# Design review: a three-helix minibinder against a HepT-like domain protein from Clostridia

The binder covers a mostly helical face of the target, where a few greasy patches sit among many charged and polar side chains, with a loop at one edge. The target is a HepT-like domain-containing protein from Clostridia, and the sequence shown may be one domain of it. The binder is an 86-residue minibinder.

Target sequence: MSPDLMVMEARIRKELSQLQKLEKELAGILKAGETKMESVRLRAYASILHDFYSGIEKIFITIAREIDQSIPTGEGWHRQLLEQMTLDLPTKRPAVIDAKFAAQLQEYLSFRHRFRNLYGYELQWLKMEDLVKNMGPVLKDFKIYIEKFLGVLSDIMK

Starting binder sequence: SDYIERVRREFREIIEPYIDDPDVTEEMFKDLLEDTFFSFLRELGMDLLENGGDLSAEEIEEIFEEFYEAYEEISEELLEEFRRRH

This is the structural model for those sequences.
Amino acid sequence: MSPDLMVMEARIRKELSQLQKLEKELAGILKAGETKMESVRLRAYASILHDFYSGIEKIFITIAREIDQSIPTGEGWHRQLLEQMTLDLPTKRPAVIDAKFAAQLQEYLSFRHRFRNLYGYELQWLKMEDLVKNMGPVLKDFKIYIEKFLGVLSDIMK
Amino acid sequence: SDYIERVRREFREIIEPYIDDPDVTEEMFKDLLEDTFFSFLRELGMDLLENGGDLSAEEIEEIFEEFYEAYEEISEELLEEFRRRH
């Protein structure tokens, strides 16, 4: 594996480790249950969901920069980057994720967009419940996609 | 308060290396400001869950309001600095 790919892989694995820490934080809040500080709990959930997508996006930016050599710009670049990860780029790389999984990630991206605009003032558990409960399974699947992708890249670029 | 002043200082420390970075566009800089803010919001929330049990609901909301106000002020300052240097 080339030195550039080794650095890319190391950066991706560092970000995966940060995502795992977020999942542990989320699990801890869920185990503690509801308390009199519900507004703080809702903000904590929302912030974890926000950072979850941001961490995934950092991995996608790393791939787009180091392999694709093309990062979307302009309005809507977050959504365009997510879509880019579903593309098979002949001579460069296979798709990182499939369209069905990208649709799941789109729910987290949409939440991050709304959360940034509200600064936590209108948080509702019902609107976050599925995202919170599914974050662990989504992270597990994401790690499988990334490990498969890195394995394929390693075999191609030997 | 002391907490808010610490947040302002640490926020600037994280963002400052990017103000002069020629590879950073304004869109990327704005995204970095938001990501950094929400990371601090997460840390605040976790701290309050662990250590804020004696605070009233009103005191908690005041802390978040001060935090949001501090972010608006420091992010505006840093964005202006970024624009002046680019």
């Amino acid at each position: 594996m080339s030195p550039d790919l080794m650095v890319m892989e190391a950066r991706i694995r560092k970000e995966l480790s940060q995502l795992q820490k977020l999942e542990k934080e989320l699990a801890g809040i869920l185990k503690a249950g509801e308390t009199k500080m519900e507004s703080v709990r809702l903000r904590a959930y929302a912030s974890i969901l926000h950072d979850f997508y941001s961490g995934i996006e950092k991995i996608f930016i790393t791939i787009a920069r180091e392999i694709d050599q093309s990062i979307p710009t302009g309005e809507g670049w977050h959504r365009q980057l997510l879509e880019q990860m579903t593309l098979d780029l002949p001579t460069k790389r296979p798709a990182v994720i499939d369209a069905k999984f990208a649709a799941q990630l789109q729910e987290y991206l949409s939440f991050r967009h709304r959360f940034r605009n509200l600064y936590g003032y209108e948080l509702q558990w019902l609107k976050m419940e599925d995202l919170v409960k599914n974050m662990g399974p989504v992270l597990k699947d994401f790690k499988i996609y990334i490990e498969k992708f890195l394995g394929v890249l390693s075999d191609i670029m030997k | 308060s002391d907490y808010i002043e610490r947040v302002r200082r640490e926020f600037r420390e994280i963002i400052e290396p990017y103000i002069d970075d020629p590879d950073v566009t304004e869109e990327m800089f704005k995204d970095l400001l938001e990501d950094t803010f929400f990371s601090f919001l997460r840390e605040l929330g976790m701290d309050l869950l662990e250590n804020g049990g004696d605070l009233s609901a009103e005191e908690i909301e005041e802390i978040f309001e001060e935090f949001y106000e501090a972010y608006e002020e420091i992010s505006e300052e840093l964005l202006e600095e970024f624009r002046r240097r680019h």

Most contacts came from the binder's helix 2. At one end, binder Asp31, Glu34 and Asp35 faced target Arg116, and Glu27 reached the loop at Gly74. In the middle, binder Phe38 and Leu41 lay against target Phe115, while Arg42 paired with Glu25 and Asp51. At the other end, binder Met46, Leu48 and Leu49 covered target Ile29 and Val40. Helix 3 added Ile60, Glu61, Phe64 and Tyr68 around target Val40, Arg43 and Tyr119.

Every structure and every outcome here was computed from modelled interfaces; none was measured at the bench. Each design was compared with the reference, the best design up to that point.

## 1. p.Asp31Tyr/p.Met46Tyr

Both mutations were on helix 2. Asp31 formed a salt bridge with target Arg116, hydrogen-bonded His78 and lay against Trp77, though close to the like charge of Glu57. Met46 packed against Glu25 and Ile29. It was p.Asp31Tyr/p.Met46Tyr that was being evaluated, and the resulting binder was predicted to be far looser than the reference, which stayed unchanged. Tyr31 hydrogen-bonded Ser54, Glu57 and Arg112; Tyr46 kept its neighbors and added a hydrogen bond to Glu25. Losing the negative charge opposite Arg116 may have contributed, but the pair cannot be separated.

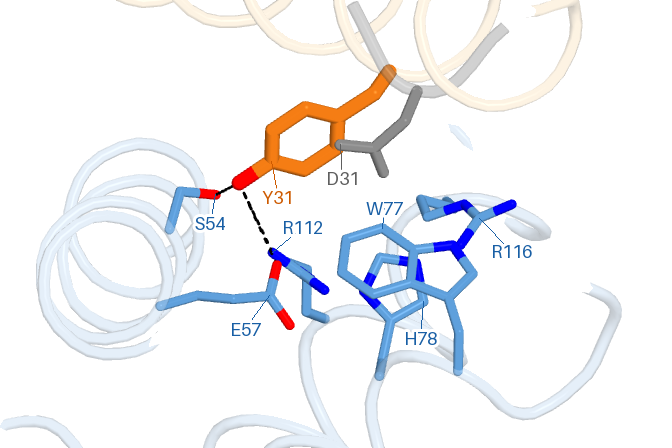
Close-up of p.Asp31Tyr, with the old side chain in gray, the new one in orange, and target Ser54, Glu57, Trp77, His78, Arg112 and Arg116 in blue. Throughout, dashed lines are the polar contacts of just the one model drawn; some don't hold up in repeat predictions, and the text doesn't count them.

## 2. p.Met46Asn

Met46, on helix 2, rested on target Glu25 and Ile29. The p.Met46Asn mutation was predicted to be a setback, and the reference was kept. Asn46 made only slight contact with Glu25 and none with Ile29, and binder Asp35 lost its salt bridge with Arg116. A shorter, polar side chain probably could not replace methionine's greasy contact.

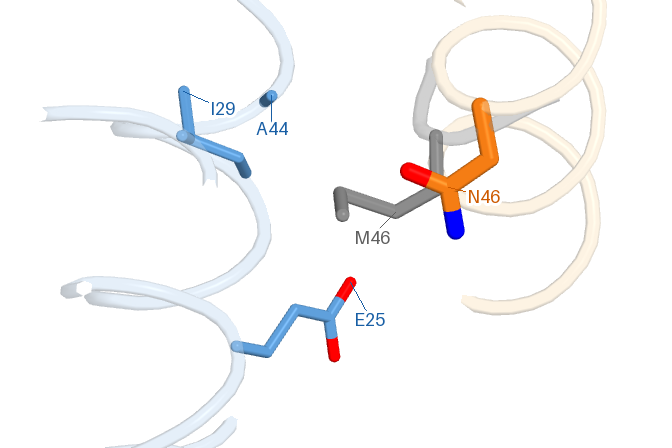
Close-up of p.Met46Asn beside target Glu25, Ile29 and Ala44.

## 3. p.Ser39Tyr/p.Tyr68Ser

Ser39, on helix 2, only grazed target Asp51. Tyr68, on helix 3, hydrogen-bonded Arg43 and packed against Tyr119. Under p.Ser39Tyr/p.Tyr68Ser, the interface was predicted to become weaker, so neither mutation was carried forward. Tyr39 still only grazed Asp51, while Ser68 hydrogen-bonded Tyr119 without packing on it. That lost packing is a plausible cause, though the pair was not split.

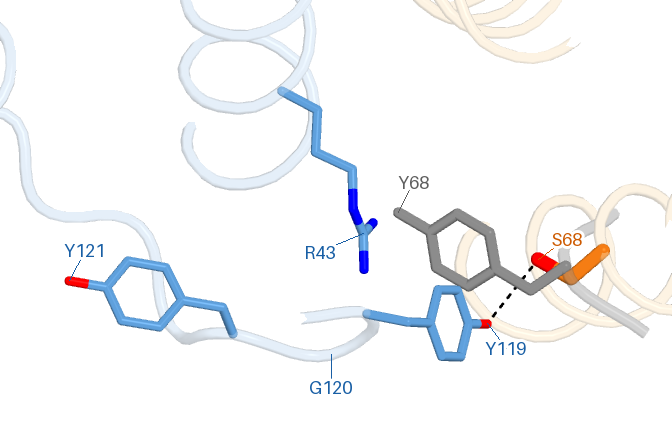
Close-up of p.Tyr68Ser beside target Arg43, Tyr119, Gly120 and Tyr121.

## 4. p.Phe64Tyr/p.Tyr68Asp

Both positions were on helix 3. Phe64 packed against target Val40 and Arg43; Tyr68 hydrogen-bonded Arg43 and packed against Tyr119. The pair was evaluated for its effect on binding to the target, and the predicted call was favorable. Both mutations entered the reference. Tyr64 kept the same two neighbors, and Asp68 kept Tyr119 but lost the hydrogen bond to Arg43. The listed contacts do not explain the gain; polar or acidic groups near Arg43 may have helped.

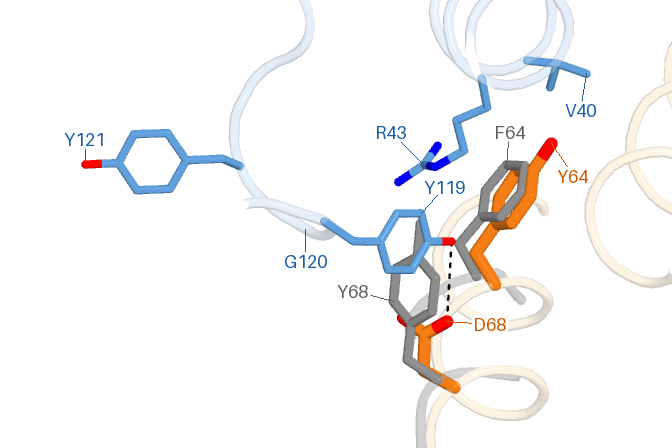
Close-up of p.Phe64Tyr and p.Tyr68Asp beside target Val40, Arg43, Tyr119, Gly120 and Tyr121.

## 5. p.Leu48Val/p.Tyr64Phe

Leu48, on helix 2, packed against target Val40. Tyr64, newly in the reference, touched Val40 and Arg43. It was p.Leu48Val/p.Tyr64Phe that was being evaluated, and the resulting binder was predicted to be looser than the reference, which stood. Val48 touched both Met37 and Val40, Phe64 kept its neighbors, and Leu49 gained Met37. The contacts therefore do not account for the loss. Removing the tyrosine's polar group near Arg43 may have mattered, but so may the smaller side chain at 48.

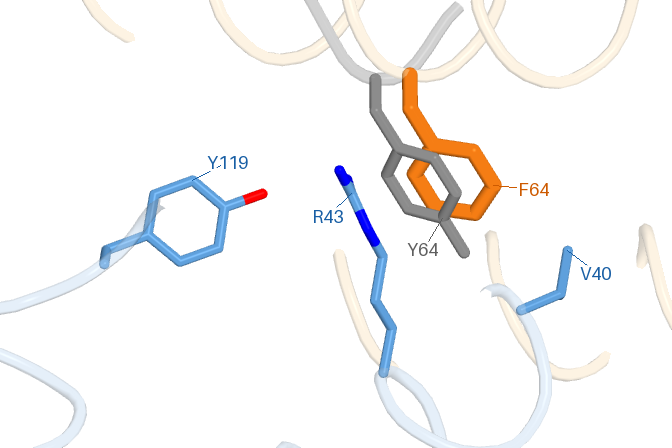
Close-up of p.Tyr64Phe beside target Val40, Arg43 and Tyr119.

## 6. p.Gly45Ala

Gly45, on helix 2, made only marginal contact with target Val40. The p.Gly45Ala mutation was predicted to be roughly a wash, and glycine was retained. Ala45 packed against Ala44. The added methyl group is small, which probably explains why so little changed.

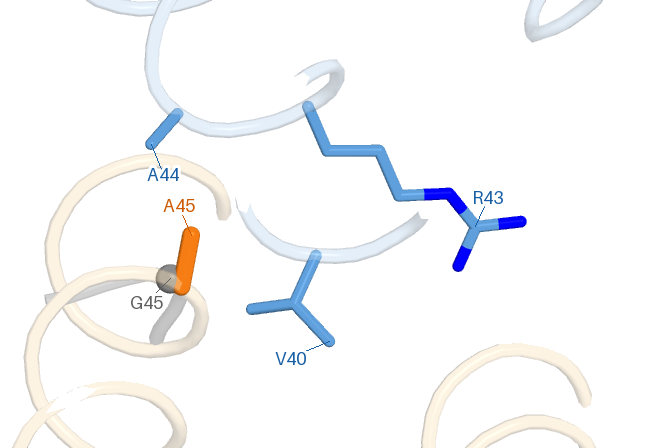
Close-up of p.Gly45Ala beside target Val40, Arg43 and Ala44.

## 7. p.Phe38Asn

Phe38, in the middle of helix 2, lay against target His50, Phe115, Arg116 and Tyr119. Under p.Phe38Asn, the interface was predicted to become stronger, and Asn38 joined the reference. Its side chain hydrogen-bonded the backbone of Ser47 as well as His50 and Asp51, and it packed against Ser47 and His50. Binder Leu41 took up contact with Phe115, while Glu34 lost its salt bridge with Arg116. The likely reason is that a small polar side chain suits this polar patch better than a bulky greasy one.

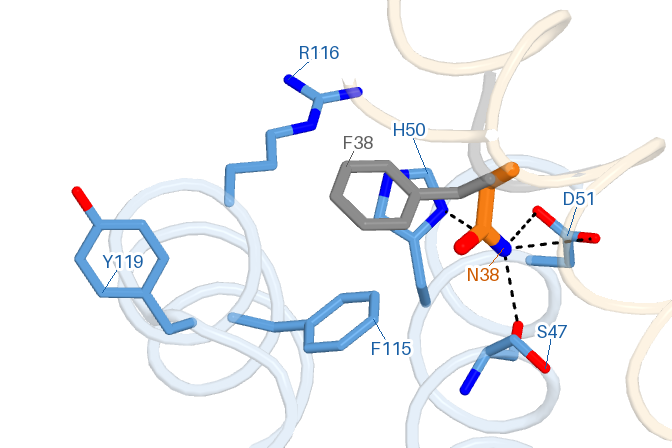
Close-up of p.Phe38Asn beside target Ser47, His50, Asp51, Phe115, Arg116 and Tyr119.

## 8. p.Glu27Ser/p.Asn38His

Glu27, near the start of helix 2, packed against target Gly74, and its side chain hydrogen-bonded that residue's backbone. Asn38 held the hydrogen bonds to Ser47, His50 and Asp51. The pair was evaluated for its effect on binding to the target, and the predicted call was strongly unfavorable. The reference was unchanged. Ser27 turned to Trp77, with a hydrogen bond and packing, while His38 packed against His50 and Phe115 without the earlier hydrogen bonds. Their loss is a reasonable suspect, but the change at 27 was not isolated.

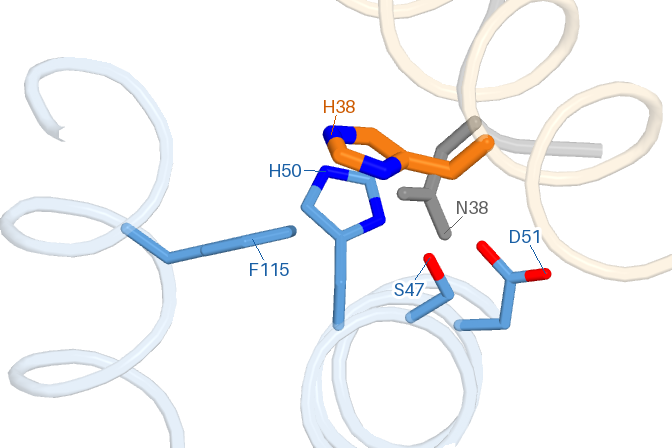
Close-up of p.Asn38His beside target Ser47, His50, Asp51 and Phe115.

## 9. p.Leu49Tyr

Leu49, toward the end of helix 2, packed against target Ile29, Val40 and Arg41. It was p.Leu49Tyr that was being evaluated, and the resulting binder was predicted to be looser than the reference, so leucine stayed. Tyr49 made only faint contact with Thr35, Met37, Val40 and Arg41. Elsewhere, Leu41 lost Phe115 and Arg42 lost Leu22. The larger, more polar ring probably fitted this greasy patch less well.

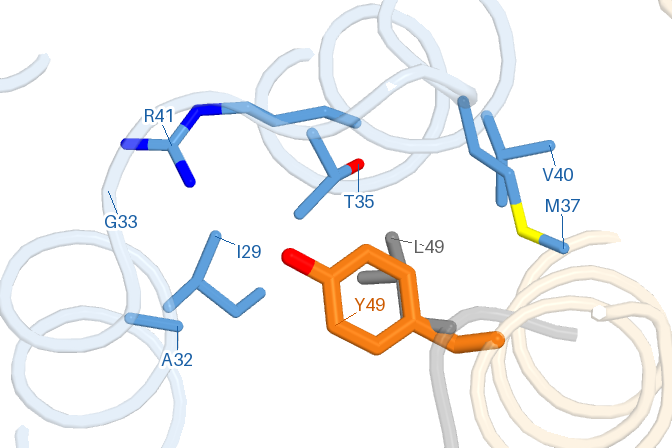
Close-up of p.Leu49Tyr beside target Ile29, Ala32, Gly33, Thr35, Met37, Val40 and Arg41.

## 10. p.Arg42Lys/p.Glu61Met

Arg42, on helix 2, formed salt bridges with target Glu25 and Asp51 and packed against Leu22, Ser47 and Ile48. Glu61, on helix 3, formed a salt bridge with Arg43. The p.Arg42Lys/p.Glu61Met pair was predicted to be a setback and was not adopted. Lys42 kept both salt bridges but lost Leu22; Met61 had no lasting contact with the target. Binder Asp68 picked up a salt bridge with Arg43. Losing the acid at 61 may have cost more than that recovered, though the lysine could share the blame.

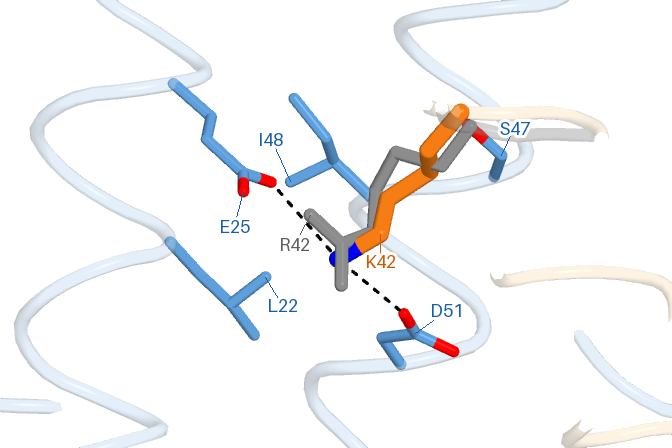
Close-up of p.Arg42Lys beside target Leu22, Glu25, Ser47, Ile48 and Asp51.

## 11. p.Tyr64His

Tyr64, on helix 3, packed against target Arg43 in the reference. Under p.Tyr64His, the interface was predicted to become much weaker, and tyrosine was kept. His64 touched both Val40 and Arg43, yet neighboring Glu61 lost its salt bridge with Arg43, and Leu41 shifted from Phe115 to Arg43. Histidine can carry a positive charge, which would be unwelcome beside Arg43; that is an inference, not something the contacts prove.

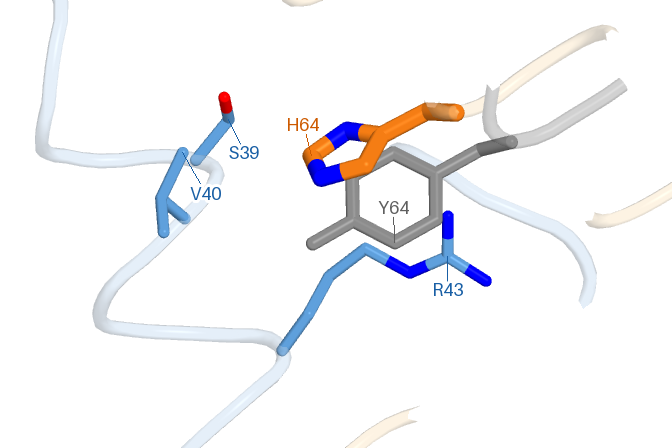
Close-up of p.Tyr64His beside target Ser39, Val40 and Arg43.

## 12. p.Leu41Lys/p.Glu61Gln

Leu41, on helix 2, packed against target Phe115, and Glu61 again formed its salt bridge with Arg43. The pair was evaluated for its effect on binding to the target, and the predicted call was unfavorable. Neither mutation was kept. Lys41 found no stable partner and Gln61 only grazed Arg43, although Glu34 regained a salt bridge with Arg116. Losing a greasy contact and a charge pair together fits the result, without showing which mattered more.

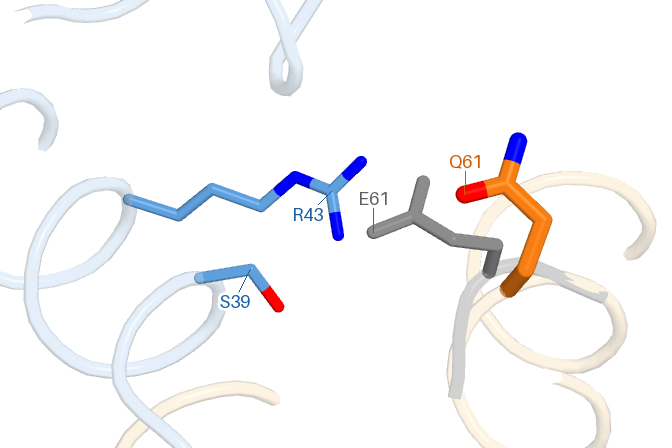
Close-up of p.Glu61Gln beside target Ser39 and Arg43.

## 13. p.Glu27Asp

Glu27 packed against target Gly74 and hydrogen-bonded its backbone. It was p.Glu27Asp that was being evaluated, and the resulting binder was predicted to be about as tight as the reference, which kept glutamate. Asp27 packed against Trp77 instead. Retaining the negative charge while trading one contact for another may explain the near balance.

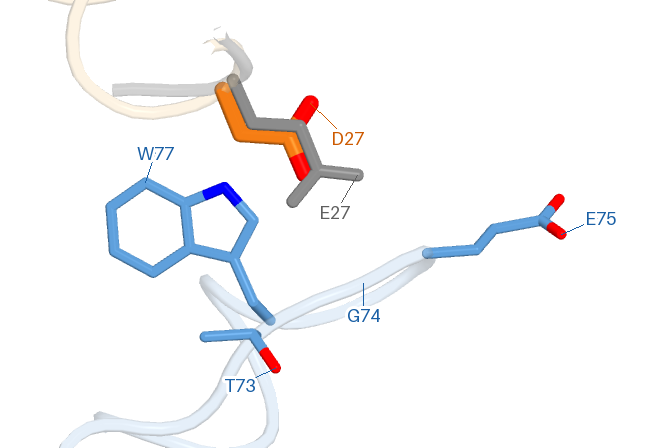
Close-up of p.Glu27Asp beside target Thr73, Gly74, Glu75 and Trp77.

## 14. p.Asp35Asn/p.Gly45Ser

Asp35, on helix 2, hydrogen-bonded target Ser54 and formed a salt bridge with Arg116. Gly45 made marginal contact with Val40. The p.Asp35Asn/p.Gly45Ser pair was predicted to be an improvement, and both mutations entered the reference. Asn35 hydrogen-bonded Ser54 and Arg116, and Ser45 packed against Ala44. Perhaps hydrogen bonding at 35 sufficed without the charge, but the contacts do not show which mutation helped.

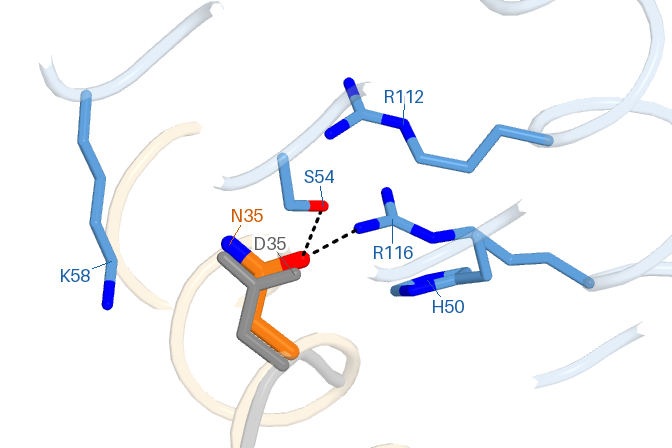
Close-up of p.Asp35Asn beside target His50, Ser54, Lys58, Arg112 and Arg116.

## 15. p.Glu34Arg

Glu34, on helix 2, packed against target Arg116. Under p.Glu34Arg, the interface was predicted to become neither clearly stronger nor clearly weaker, and glutamate stayed. Arg34 still packed against Arg116, and its side chain hydrogen-bonded that residue's backbone. This new bond may have offset the like charges now close together.

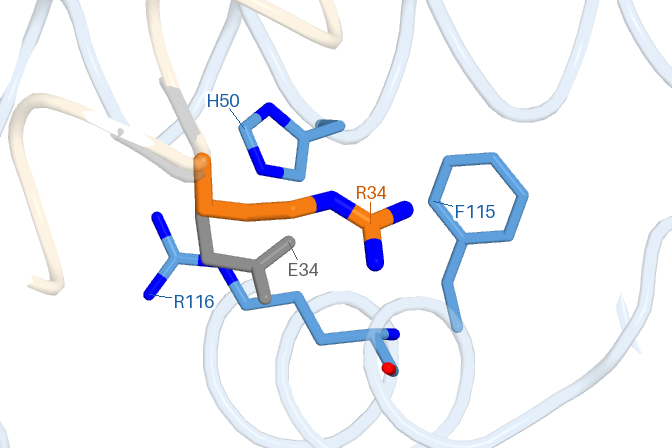
Close-up of p.Glu34Arg beside target His50, Phe115 and Arg116.

## 16. p.Ser39Met

Ser39, on helix 2, only brushed target Asp51. The p.Ser39Met mutation was evaluated for its effect on binding to the target, and the predicted call was essentially neutral. Serine was retained. Met39 brushed Asp51 just as lightly, so the position probably lies too far out to matter much.

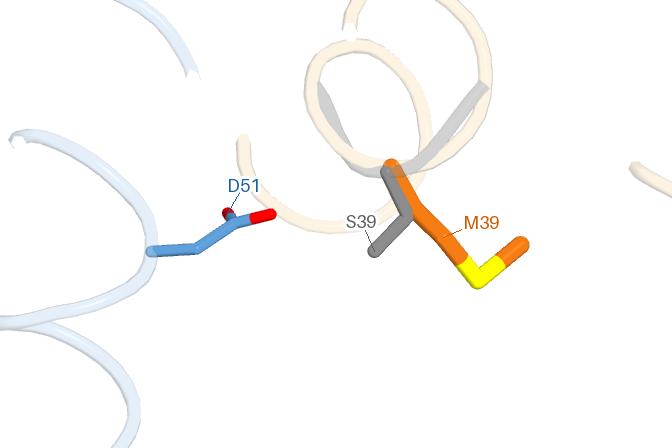
Close-up of p.Ser39Met beside target Asp51.

## 17. p.Met28His

Met28, near the start of helix 2, packed against target Trp77. It was p.Met28His that was being evaluated, and the resulting binder was predicted to be about as tight as the reference, which kept methionine. His28 still packed against Trp77, and its side chain hydrogen-bonded the backbone of Pro72. Keeping the Trp77 contact probably preserved most of what methionine provided.

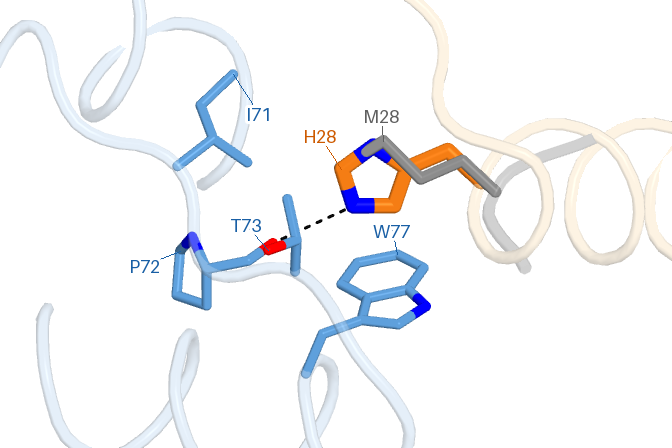
Close-up of p.Met28His beside target Ile71, Pro72, Thr73 and Trp77.

## The final design

The last reference was the best overall. It carried p.Asp35Asn, p.Phe38Asn, p.Gly45Ser, p.Phe64Tyr and p.Tyr68Asp, and was predicted to bind far better than the start.

Final binder sequence: SDYIERVRREFREIIEPYIDDPDVTEEMFKDLLENTFNSFLRELSMDLLENGGDLSAEEIEEIYEEFDEAYEEISEELLEEFRRRH

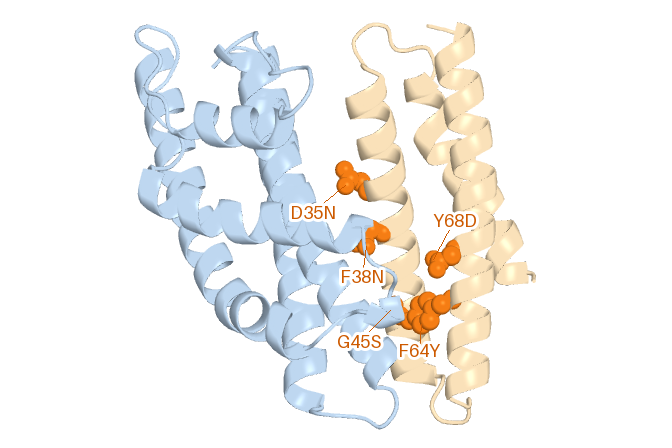
The whole final complex, with the target in pale blue, the binder in pale orange, and the side chains that differ from the start as orange spheres.

## What this target wants from a binder

The predictions favored a helix 2 that matches each part of the surface in turn. Near target Ser47, His50 and Asp51, position 38 wanted a small polar side chain: asparagine beat phenylalanine on its own, while histidine fared badly, though only alongside a change at 27. Around Ile29 and Val40, greasy, flexible side chains were favored. Leu49 should not become tyrosine, nor Met46 asparagine.

Charge matters at both ends. Glu61 opposite Arg43 looks worth keeping, since both designs without it were predicted to be worse, each with a second mutation. Asp31 near Arg116 and Arg42 between Glu25 and Asp51 deserve the same caution, as does Leu41 against Phe115; all were tested only in pairs. At 64, tyrosine is the safest choice: histidine alone was strongly disfavored, and phenylalanine lost in a pair.

Asn35, Ser45 and Asp68 arrived in favorable pairs, so their separate value is open. Positions 27, 28, 34 and 39 each tolerated a single substitution with little predicted change, which makes them better places to vary than the core contacts.